# Fitting an antibody to a greasy patch with charged edges

A surface that mixes hydrophobic and charged side chains sets a binder two tasks: cover the greasy parts closely, and leave no charge buried without a partner. This site, on a Peptidase M15A C-terminal domain-containing protein from unclassified Gemmatimonadota, has methionines and tryptophans alongside lysine and glutamate. The binder is an antibody Fv.

Target: MMTVAQFAEAVHQYERHFGASETSGFRTPVHNRFEGGQPDSAHLFGLARDLVYDGAVPPLNDVQSFAAPLGLMVIRETDKPHDHIQPTGWKVWVAEHADLIPRVT

Starting antibody: VH: EVQLVESGGGLVQPGGSLRLSCAASGFTFSDYTISWVRQAPGKGLEWVASIYIRSGGRDYADSVKGRFTISADTSKNTAYLQMNSLRAEDTAVYYCARSQVFQPQFDLWGQGTLVTVSS VL: DIQMTQSPSSLSASVGDRVTITCRASQDIGGVLAWYQQKPGKAPKLLIYSAFVLESGVPSRFSGSGSGTDFTLTISSLQPEDFATYYCQQYDDSPRTFGQGTKVEIK

Structure prediction before any mutation:
């Protein structure tokens, strides 16, 4: 499994390459539920970042092409002011570890 | 040489059992997830089961839950699929395939082993 | 489960033709899609991951595009060795699911 440190280093490479800054990372269970996050959200494990760009927003294809070899998935939503980054295949990993992942209540 | 080699396929009667093996070589086994993917004759591909070797975390397709068990022996660099209560619809070529953690596309496949479930 | 639907189910083409195969997901999967090639009697081979990234060793005549629910595999100039069945696969969520396949035949 990618460690929190390995994830942070991968995101750091992304941030340096595109000129991006973090607006969100780790969330407490209460904060995550209050924001409407899922109980198995990657933010709860320190395996997600919300980023904004210091300059122009790069094309989605460019950021996904850079992120994919690093094991990162970039999610861009039209109603959000930021990009969300988490490990590629997070939901597949959760399914493999369903009994091992703490539940947020 | 980086490879996966399946074995253990054969002819078995409905309700029978069979154990497939997937021997890995040329890469660090514990860094990967091993999956079984099957293909019925003339049909498409269906994911069956996966195990992340390092953690032992595993998942199954609904069609095989309770009947199939995936496992691994890291000392032998081998994954296994124990198939119980076999049915005719389980007849397929069974491939083992490798994926990286958080890149779960299948970047390496074995040659496949045929399982035939017939009276 | 996320259903993957390929179109067409089969096609006939000549060497040198541009071939386009489409894949549609039943829900938004971002770009978390792979393409595989399978020749008769052989295991599938990964061609493309993340919708458009070529796997190492895959010829540049193969390309992928799309995001969300609609994806395309293109072969810019079909070669004799490209006659095969092609599968898309989503790997965004479990169970990872494949399209039904597209058989590319000579002529």
């Amino acid at each position: 499994m990618m460690t929190v440190a390995q994830f942070a280093e991968a995101v750091h490479q992304y941030e340096r390459h595109f000129g991006a800054s973090e607006t969100s990372g780790f969330r407490t269970p209460v904060h995550n539920r209050f924001e409407g996050g899922q109980p198995d959200s990657a933010h709860l494990f320190g395996l997600a970042r919300d980023l904004v760009y210091d300059g122009a927003v790069p094309p989605l294809n460019d950021v996904q092409s850079f992120a994919a070899p690093l094991g990162l998935m970039v999610i861009r939503e039209t109603d959000k002011p930021h990009d969300h980054i988490q490990p590629t295949g997070w939901k597949v990993w959760v399914a493999e570890h369903a009994d091992l992942i703490p539940r947020v209540t | 040489e980086v490879q996966l080699v399946e074995s253990g396929g054969g002819l078995v009667q409905p309700g029978g059992s069979l154990r497939l093996s997937c021997a890995a070589s040329g890469f660090t086994f514990s860094d990967y997830t091993i999956s079984w993917v099957r293909q019925a004759p003339g049909k498409g591909l269906e994911w069956v089961a996966s195990i992340y070797i390092r953690s032992g975390g595993r998942d199954y397709a609904d069609s095989v839950k309770g009947r199939f068990t995936i496992s691994a022996d890291t000392s032998k660099n081998t994954a296994y699929l124990q198939m119980n209560s076999l049915r005719a619809e389980d007849t397929a070529v069974y491939y083992c395939a490798r994926s990286q953690v958080f890149q779960p596309q299948f970047d390496l496949w074995g040659q496949g082993t045929l399982v035939t479930v017939s009276s | 489960d996320i259903q993957m639907t390929q179109s067409p189910s089969s096609l006939s083409a000549s060497v040198g033709d541009r071939v386009t195969i489409t894949c549609r997901a039943s829900q938004d999967i971002g770009g978390v899609l792979a393409w595989y090639q399978q020749k008769p009697g052989k295991a599938p081979k990964l061609l493309i991951y993340s919708a458009f990234v070529l796997e190492s060793g895959v010829p540049s005549r193969f390309s992928g595009s799309g995001s969300g629910t609609d994806f395309t595999l293109t072969i810019s100039s079909l070669q004799p060795e490209d006659f095969a069945t092609y599968y898309c696969q989503q790997y965004d969520d479990s169970p990872r699911t494949f399209g039904q396949g597209t058989k590319v035949e000579i002529k």

All structures and outcomes here come from modelling, with no experimental test. Numbering is sequential along each chain. Each mutant is compared with the template, the best design so far, and inherits its substitutions.

## Around the target's Val92 and Glu96

Q: What does heavy-chain V101I + light-chain R96F do?

A: It brings a large predicted loss. Heavy-chain Val101 only grazes the target, whereas light-chain Arg96 rests on target Val92 and forms a salt bridge with Glu96. Phenylalanine cannot pair with that charge, a possible cause, but the mutant has no reliable pose to inspect.

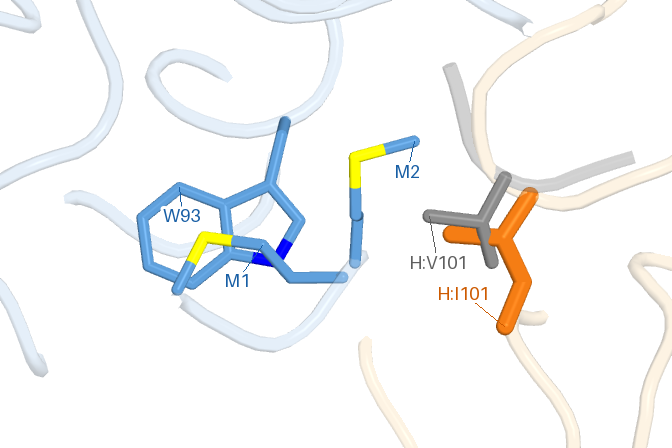
Heavy-chain V101I near target Met1, Met2 and Trp93, with the old side chain gray, the new one orange and the target blue. These views use one predicted model apiece and draw its polar contacts as dashes; the discussion ignores those that don't recur across predictions.

Q: How about heavy-chain S55H + F102W + P104L with light-chain R96L?

A: Computed binding goes down sharply. In the template, heavy-chain Ser55 hydrogen-bonds to target His97, Phe102 sits against Met2, Pro87, Trp90 and Trp93, and Pro104 covers Gly89 and Val92. All are replaced along with the arginine, and no dependable complex emerges to show which matters.

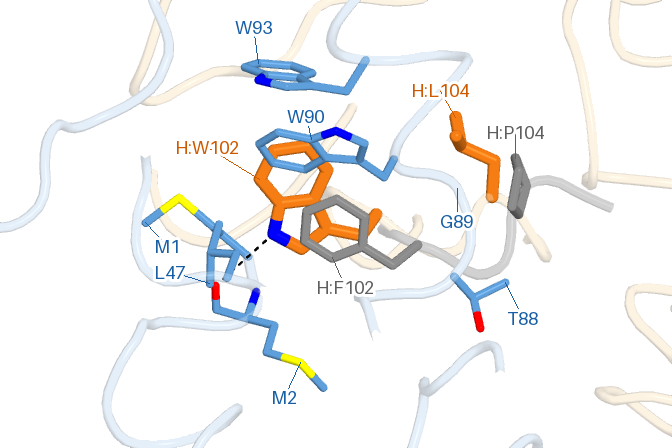
Heavy-chain F102W + P104L near target Met2, Gly89, Trp90 and Trp93.

Q: What happens with light-chain S50K + S94I?

A: Predicted affinity decreases steeply. The serines merely brush the target, Ser50 at Ala68 and Ser94 at Val92 and Ala95. Larger residues may not fit, though the pose is too uncertain to tell.

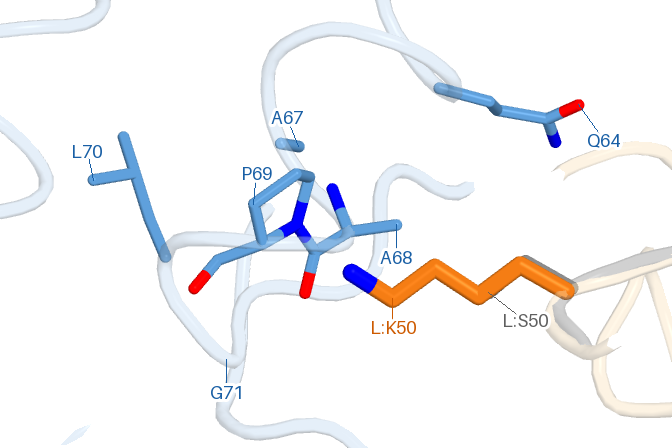
Light-chain S50K, overlaid on the template's pose, near target Gln64, Ala68 and Pro69.

Q: And heavy-chain T33I with light-chain F52R + D92L + R96L?

A: The predicted loss is large, and the model cannot place the antibody reliably. The leucines remove salt bridges from light-chain Asp92 to target Lys91 and from Arg96 to Glu96, perhaps leaving those charges unpaired.

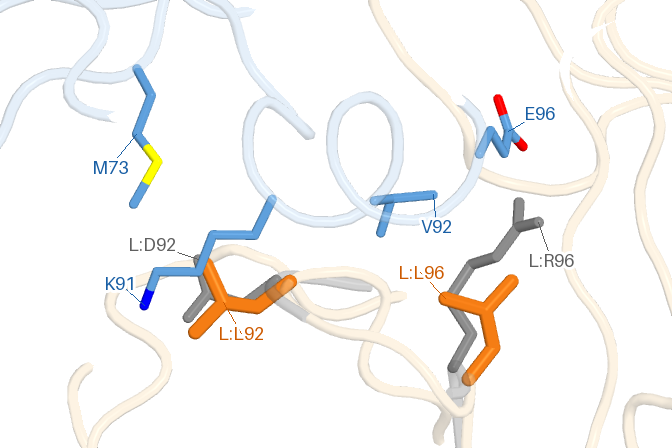
Light-chain D92L + R96L, overlaid on the template's pose, near target Lys91, Val92 and Glu96.

Q: How does heavy-chain T33K + P104Y fare?

A: Computed binding goes down. Lys33 makes a salt bridge with target Glu96, which threonine hardly reaches, and Tyr104 adds Trp93 to proline's contacts. The contacts do not explain the loss, though proline's rigidity may help shape the loop.

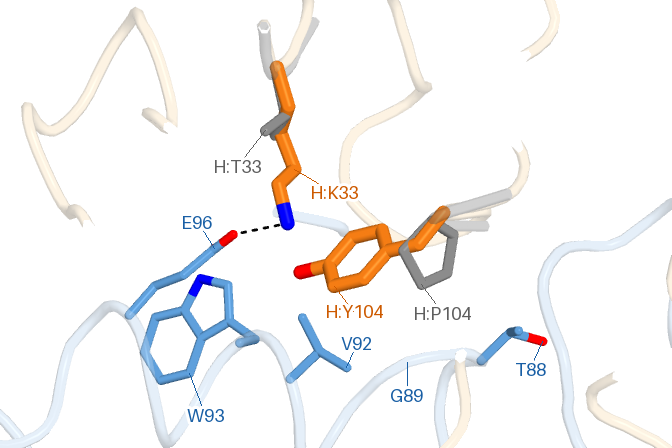
Heavy-chain P104Y + T33K near target Gly89, Val92, Trp93 and Glu96.

Q: What follows from heavy-chain Y52I + G57T?

A: A large predicted loss, with no trustworthy pose. Tyr52 lies against target Met1 and His97 and hydrogen-bonds to the Met1 backbone, which isoleucine's side chain cannot do. Threonine may also crowd Glu96 and His97, which Gly57 only skims.

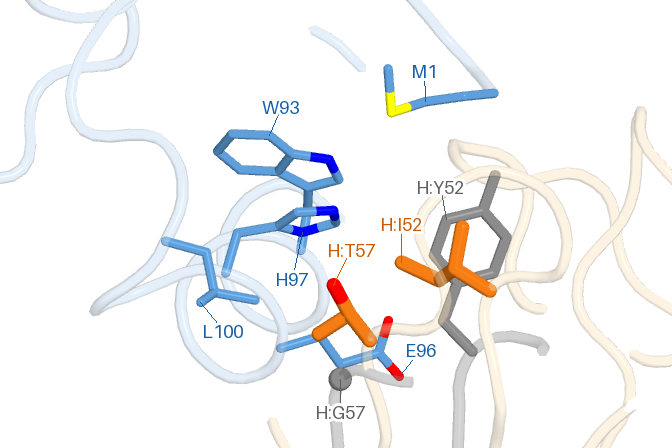
Heavy-chain Y52I + G57T near target Met1, Glu96 and His97.

## The target's Lys91 and Met73 flank

Q: What does heavy-chain R58L with light-chain D93E do?

A: Predicted affinity holds about level. Heavy-chain position 58 bonds to target Glu96 backbone to backbone, so leucine keeps the link. The longer light-chain Glu93 gains a salt bridge with Lys91, to no evident benefit.

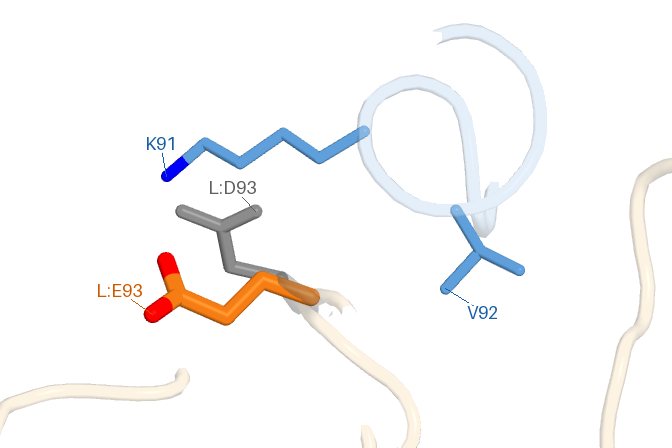
Light-chain D93E near target Lys91 and Val92.

Q: How about heavy-chain R58K with light-chain G30Y?

A: This is a predicted gain, and the mutant becomes the template. Heavy-chain Lys58 keeps the backbone bond. Light-chain Gly30 has no steady contact, but Tyr30 lies across target Met73 and Ile75 and makes a backbone hydrogen bond with Gln64. Covering that greasy strand surface is the likelier cause, although neither substitution is tested alone.

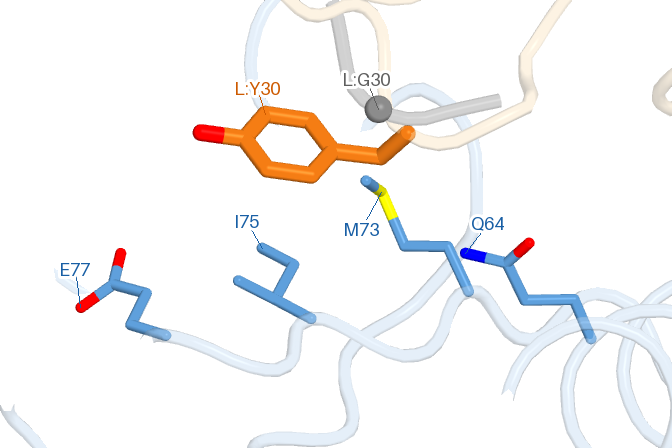
Light-chain G30Y near target Gln64, Met73 and Ile75.

Q: What comes of heavy-chain Q100E + V101I + Q103N with light-chain D92Y?

A: Computed binding is essentially unchanged. Heavy-chain Glu100 stays clear of the target, Ile101 keeps Met1 but loses Trp93, and Asn103 hydrogen-bonds to the Ala68 backbone. Light-chain Tyr92 trades the Lys91 salt bridge for contact with Met73 and Lys91. These changes may cancel.

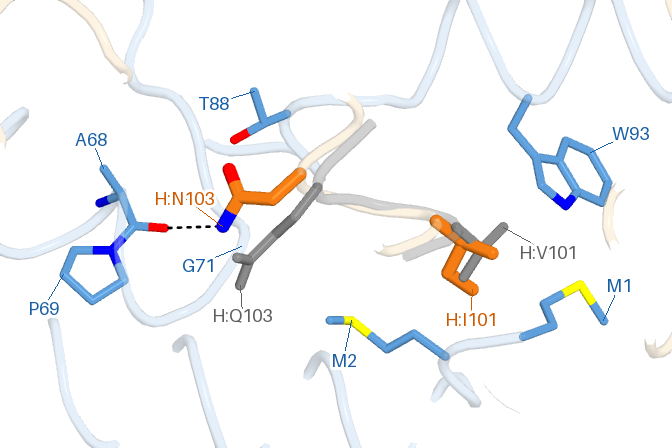
Heavy-chain Q103N + V101I near target Met1, Ala68, Gly71 and Trp93.

Q: And heavy-chain G57A with light-chain D92Y?

A: There is little predicted change. Light-chain Tyr92 makes the same trade, and heavy-chain Ala57 meets target His97. Nearby, heavy-chain Tyr52 shifts from Met1 toward Trp93 and Glu96, while Lys58 loses its backbone bond.

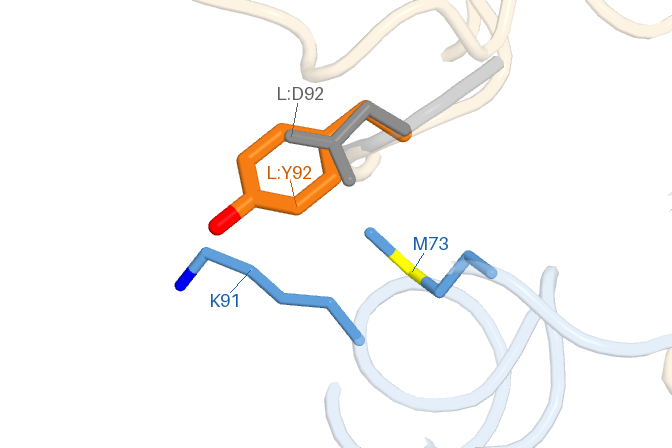
Light-chain D92Y near target Met73 and Lys91.

Q: What about heavy-chain T33N with light-chain V32L + F52Y + D93Y?

A: Predicted affinity decreases. Heavy-chain Asn33 gains a hydrogen bond to target Glu96, light-chain Leu32 reaches Thr88, and Tyr93 still touches Lys91. However, light-chain Tyr52 loosens phenylalanine's contact with Asn61, and heavy-chain Pro104 and light-chain Tyr91 both leave Thr88, suggesting a poorer overall fit.

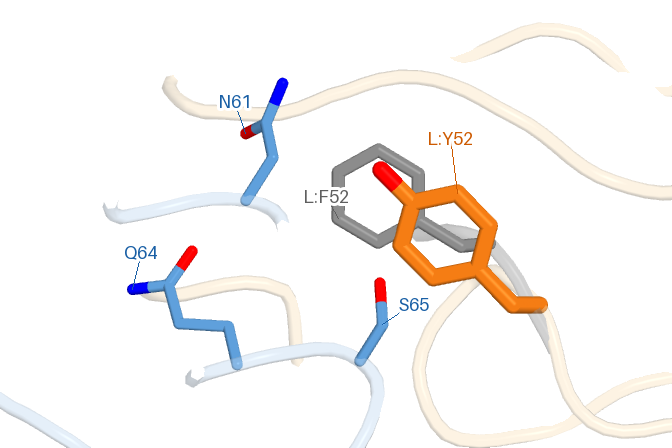
Light-chain F52Y near target Asn61, Gln64 and Ser65.

## The target's tryptophan patch and neighboring helices

Q: How does heavy-chain F102Y with light-chain S94G fare?

A: Computed binding goes down. Heavy-chain Tyr102 keeps target Met2 but loses Pro87, Trp90 and Trp93, while light-chain position 94 remains marginal. The added hydroxyl may suit this hydrophobic patch poorly.

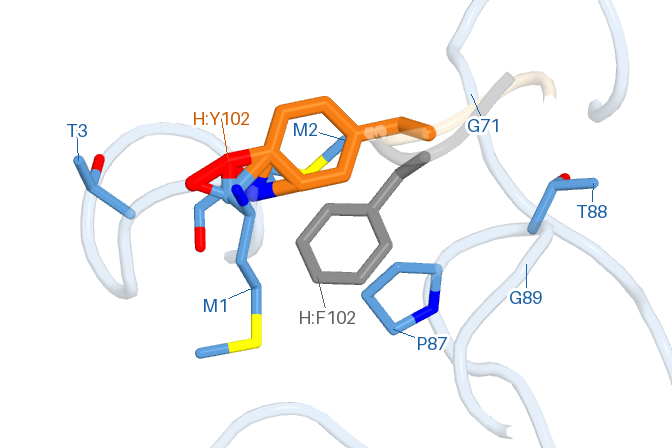
Heavy-chain F102Y near target Met2, Pro87 and Gly89.

Q: What does heavy-chain S55Y + Q103I with light-chain D92W + R96V do?

A: Predicted affinity decreases greatly, and no convincing pose remains. Heavy-chain Ser55, bonded to target His97, goes together with the light-chain partners of Lys91 and Glu96. Every mutant replacing light-chain Arg96 has fared this way, but always alongside other substitutions.

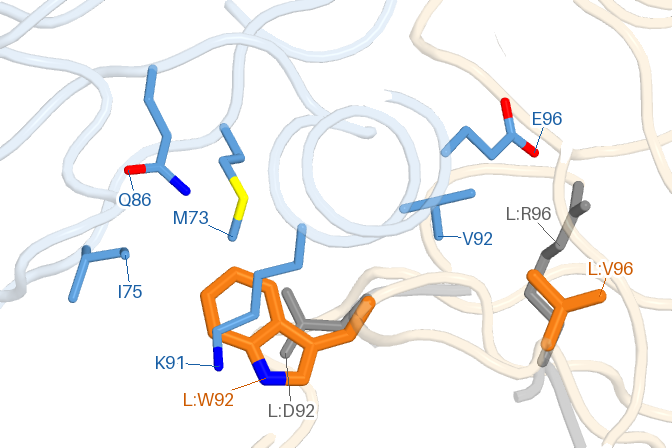
Light-chain D92W + R96V near target Met73, Lys91, Val92 and Glu96.

Q: What happens with heavy-chain S50R + K58Y?

A: The result is a large predicted loss. Arg50 forms a salt bridge with target Glu96, and Tyr58 keeps the backbone bond. Yet heavy-chain Tyr52 leaves Met1, Asp59 leaves Ala95 and Pro104 leaves Gly89. Arginine's bulk may displace its neighbors.

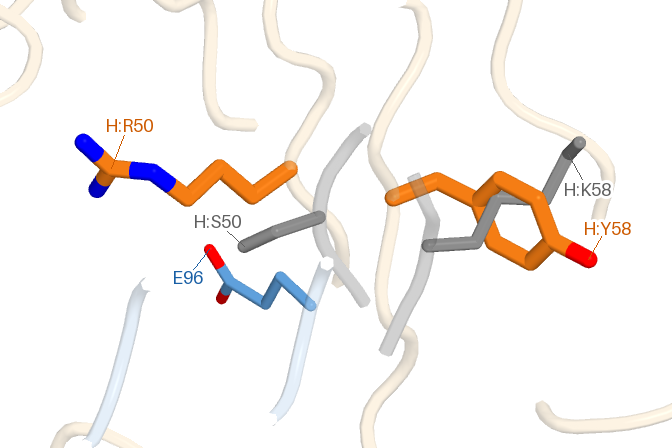
Heavy-chain K58Y + S50R near target Glu96.

Q: How about heavy-chain T33Y + F102W + Q103N with light-chain F52R?

A: Computed binding goes up, making this the template. Heavy-chain Tyr33 covers target Val92 and Glu96. Trp102 keeps phenylalanine's contacts, adds Met1 and Gly89, and hydrogen-bonds to the Met2 backbone, plausibly through its ring NH. Asn103 bonds to the Ala68 backbone, and light-chain Arg52 to Asn61 and Gln64, polar partners that phenylalanine's ring cannot satisfy.

Target Glu96 gains a hydrogen bond from heavy-chain Ser50 and loses its salt bridge with light-chain Arg96, so that pairing appears dispensable here. No single substitution can be credited.

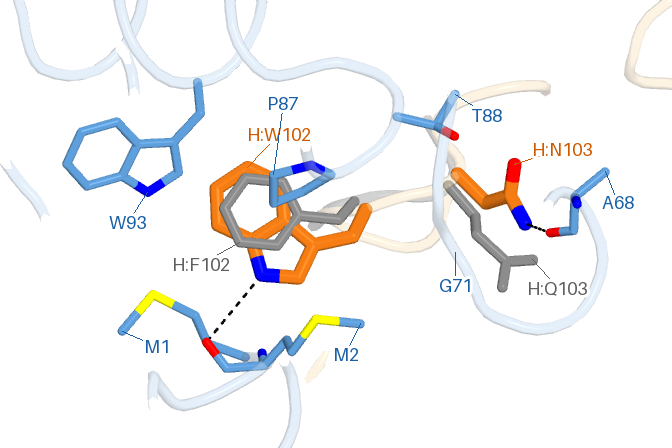
Heavy-chain F102W + Q103N near target Met2, Ala68, Pro87 and Trp93.

Q: What follows from heavy-chain S50L + S55A?

A: A predicted loss. Both new residues still touch the target, but the serines' hydrogen bonds to Glu96 and His97 are gone. Heavy-chain Tyr33 picks up a bond to Glu96, apparently not enough to compensate.

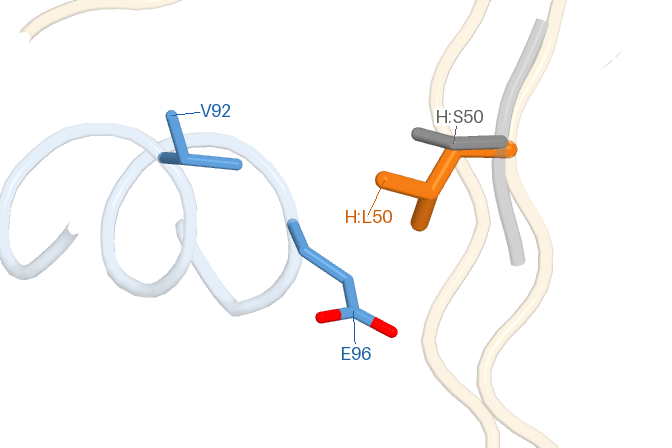
Heavy-chain S50L near target Val92 and Glu96.

Q: What does light-chain S50G + D92Y do?

A: Predicted affinity increases, and the template takes both substitutions. Tyr92 again exchanges a salt bridge for contact with target Met73 and Lys91. Gly50 hardly touches Ala68, but light-chain Tyr49 and Val53 now reach Pro69, and Arg52 bonds to Ser65. Since earlier D92Y mutants were neutral, glycine may help by letting its loop settle closer, although the template differs too.

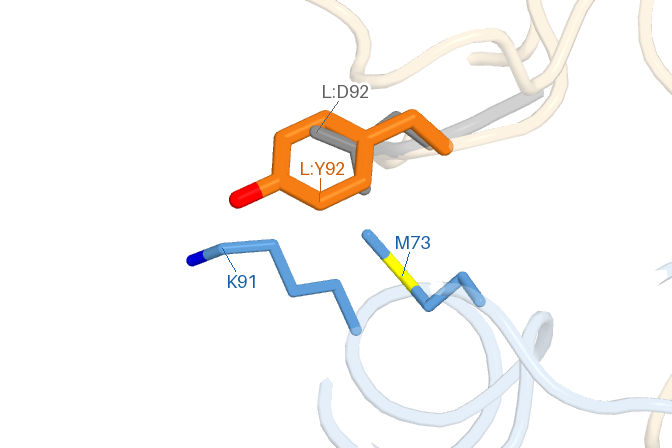
Light-chain D92Y near target Met73 and Lys91.

Q: And heavy-chain Y33L + G57I + W102F with light-chain R52K?

A: Computed binding goes down. Heavy-chain Leu33 leaves target Val92 and Glu96 for Trp93, which Ile57 also touches. Phe102 finds other contacts but loses Trp90, Trp93 and the Met2 hydrogen bond. Light-chain Lys52 lacks arginine's hydrogen bonds, and heavy-chain positions 50 to 52 lose theirs to Glu96, so the cost is probably shared.

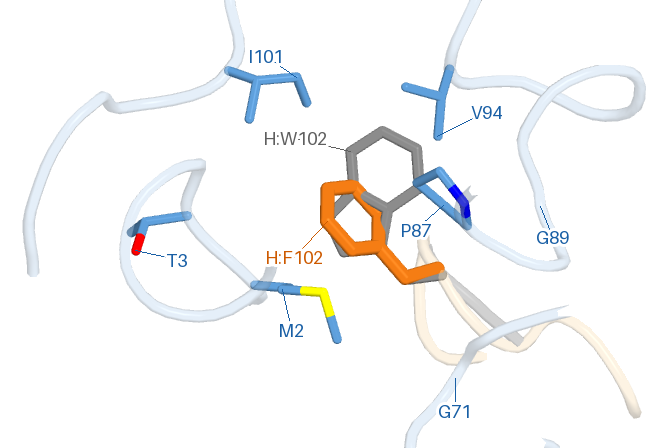
Heavy-chain W102F near target Met2, Pro87, Gly89 and Val94.

## The assembled interface

The best design carries heavy-chain T33Y + R58K + F102W + Q103N and light-chain G30Y + S50G + F52R + D92Y. Its modelled interface is confident, with a large predicted gain over the start.

Final antibody: VH: EVQLVESGGGLVQPGGSLRLSCAASGFTFSDYYISWVRQAPGKGLEWVASIYIRSGGKDYADSVKGRFTISADTSKNTAYLQMNSLRAEDTAVYYCARSQVWNPQFDLWGQGTLVTVSS VL: DIQMTQSPSSLSASVGDRVTITCRASQDIYGVLAWYQQKPGKAPKLLIYGARVLESGVPSRFSGSGSGTDFTLTISSLQPEDFATYYCQQYYDSPRTFGQGTKVEIK

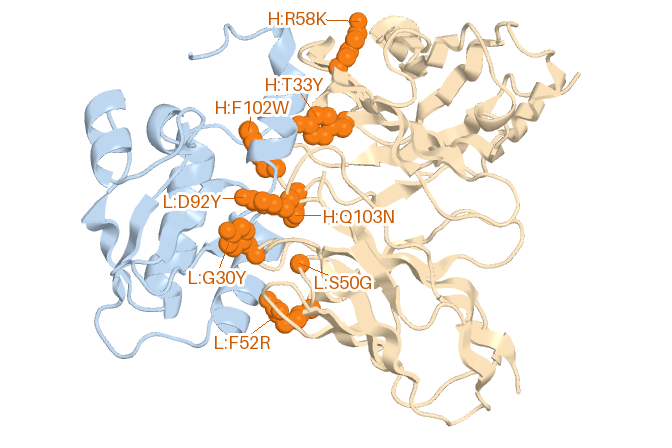
The final complex, target pale blue and binder pale orange, with side chains that differ from the start as orange spheres.

The predictions favor aromatic cover for the target's hydrophobic surfaces: heavy-chain Trp102 among Met2, Pro87, Trp90 and Trp93, heavy-chain Tyr33 over Val92, and light-chain Tyr30 and Tyr92 around Met73. For the polar parts, they favor hydrogen bonds from heavy-chain Ser50 to Glu96, Ser55 to His97 and Asn103 to the Ala68 backbone, and from light-chain Arg52 to Asn61, Gln64 and Ser65.

They also favor keeping heavy-chain Tyr52 and Pro104 and light-chain Arg96, while avoiding tyrosine at heavy-chain 102 and bulk at position 50 of either chain. These preferences all rest on combined substitutions. No mutant that adds a salt bridge brings a predicted gain, so close fit appears to matter more here than extra charge pairs.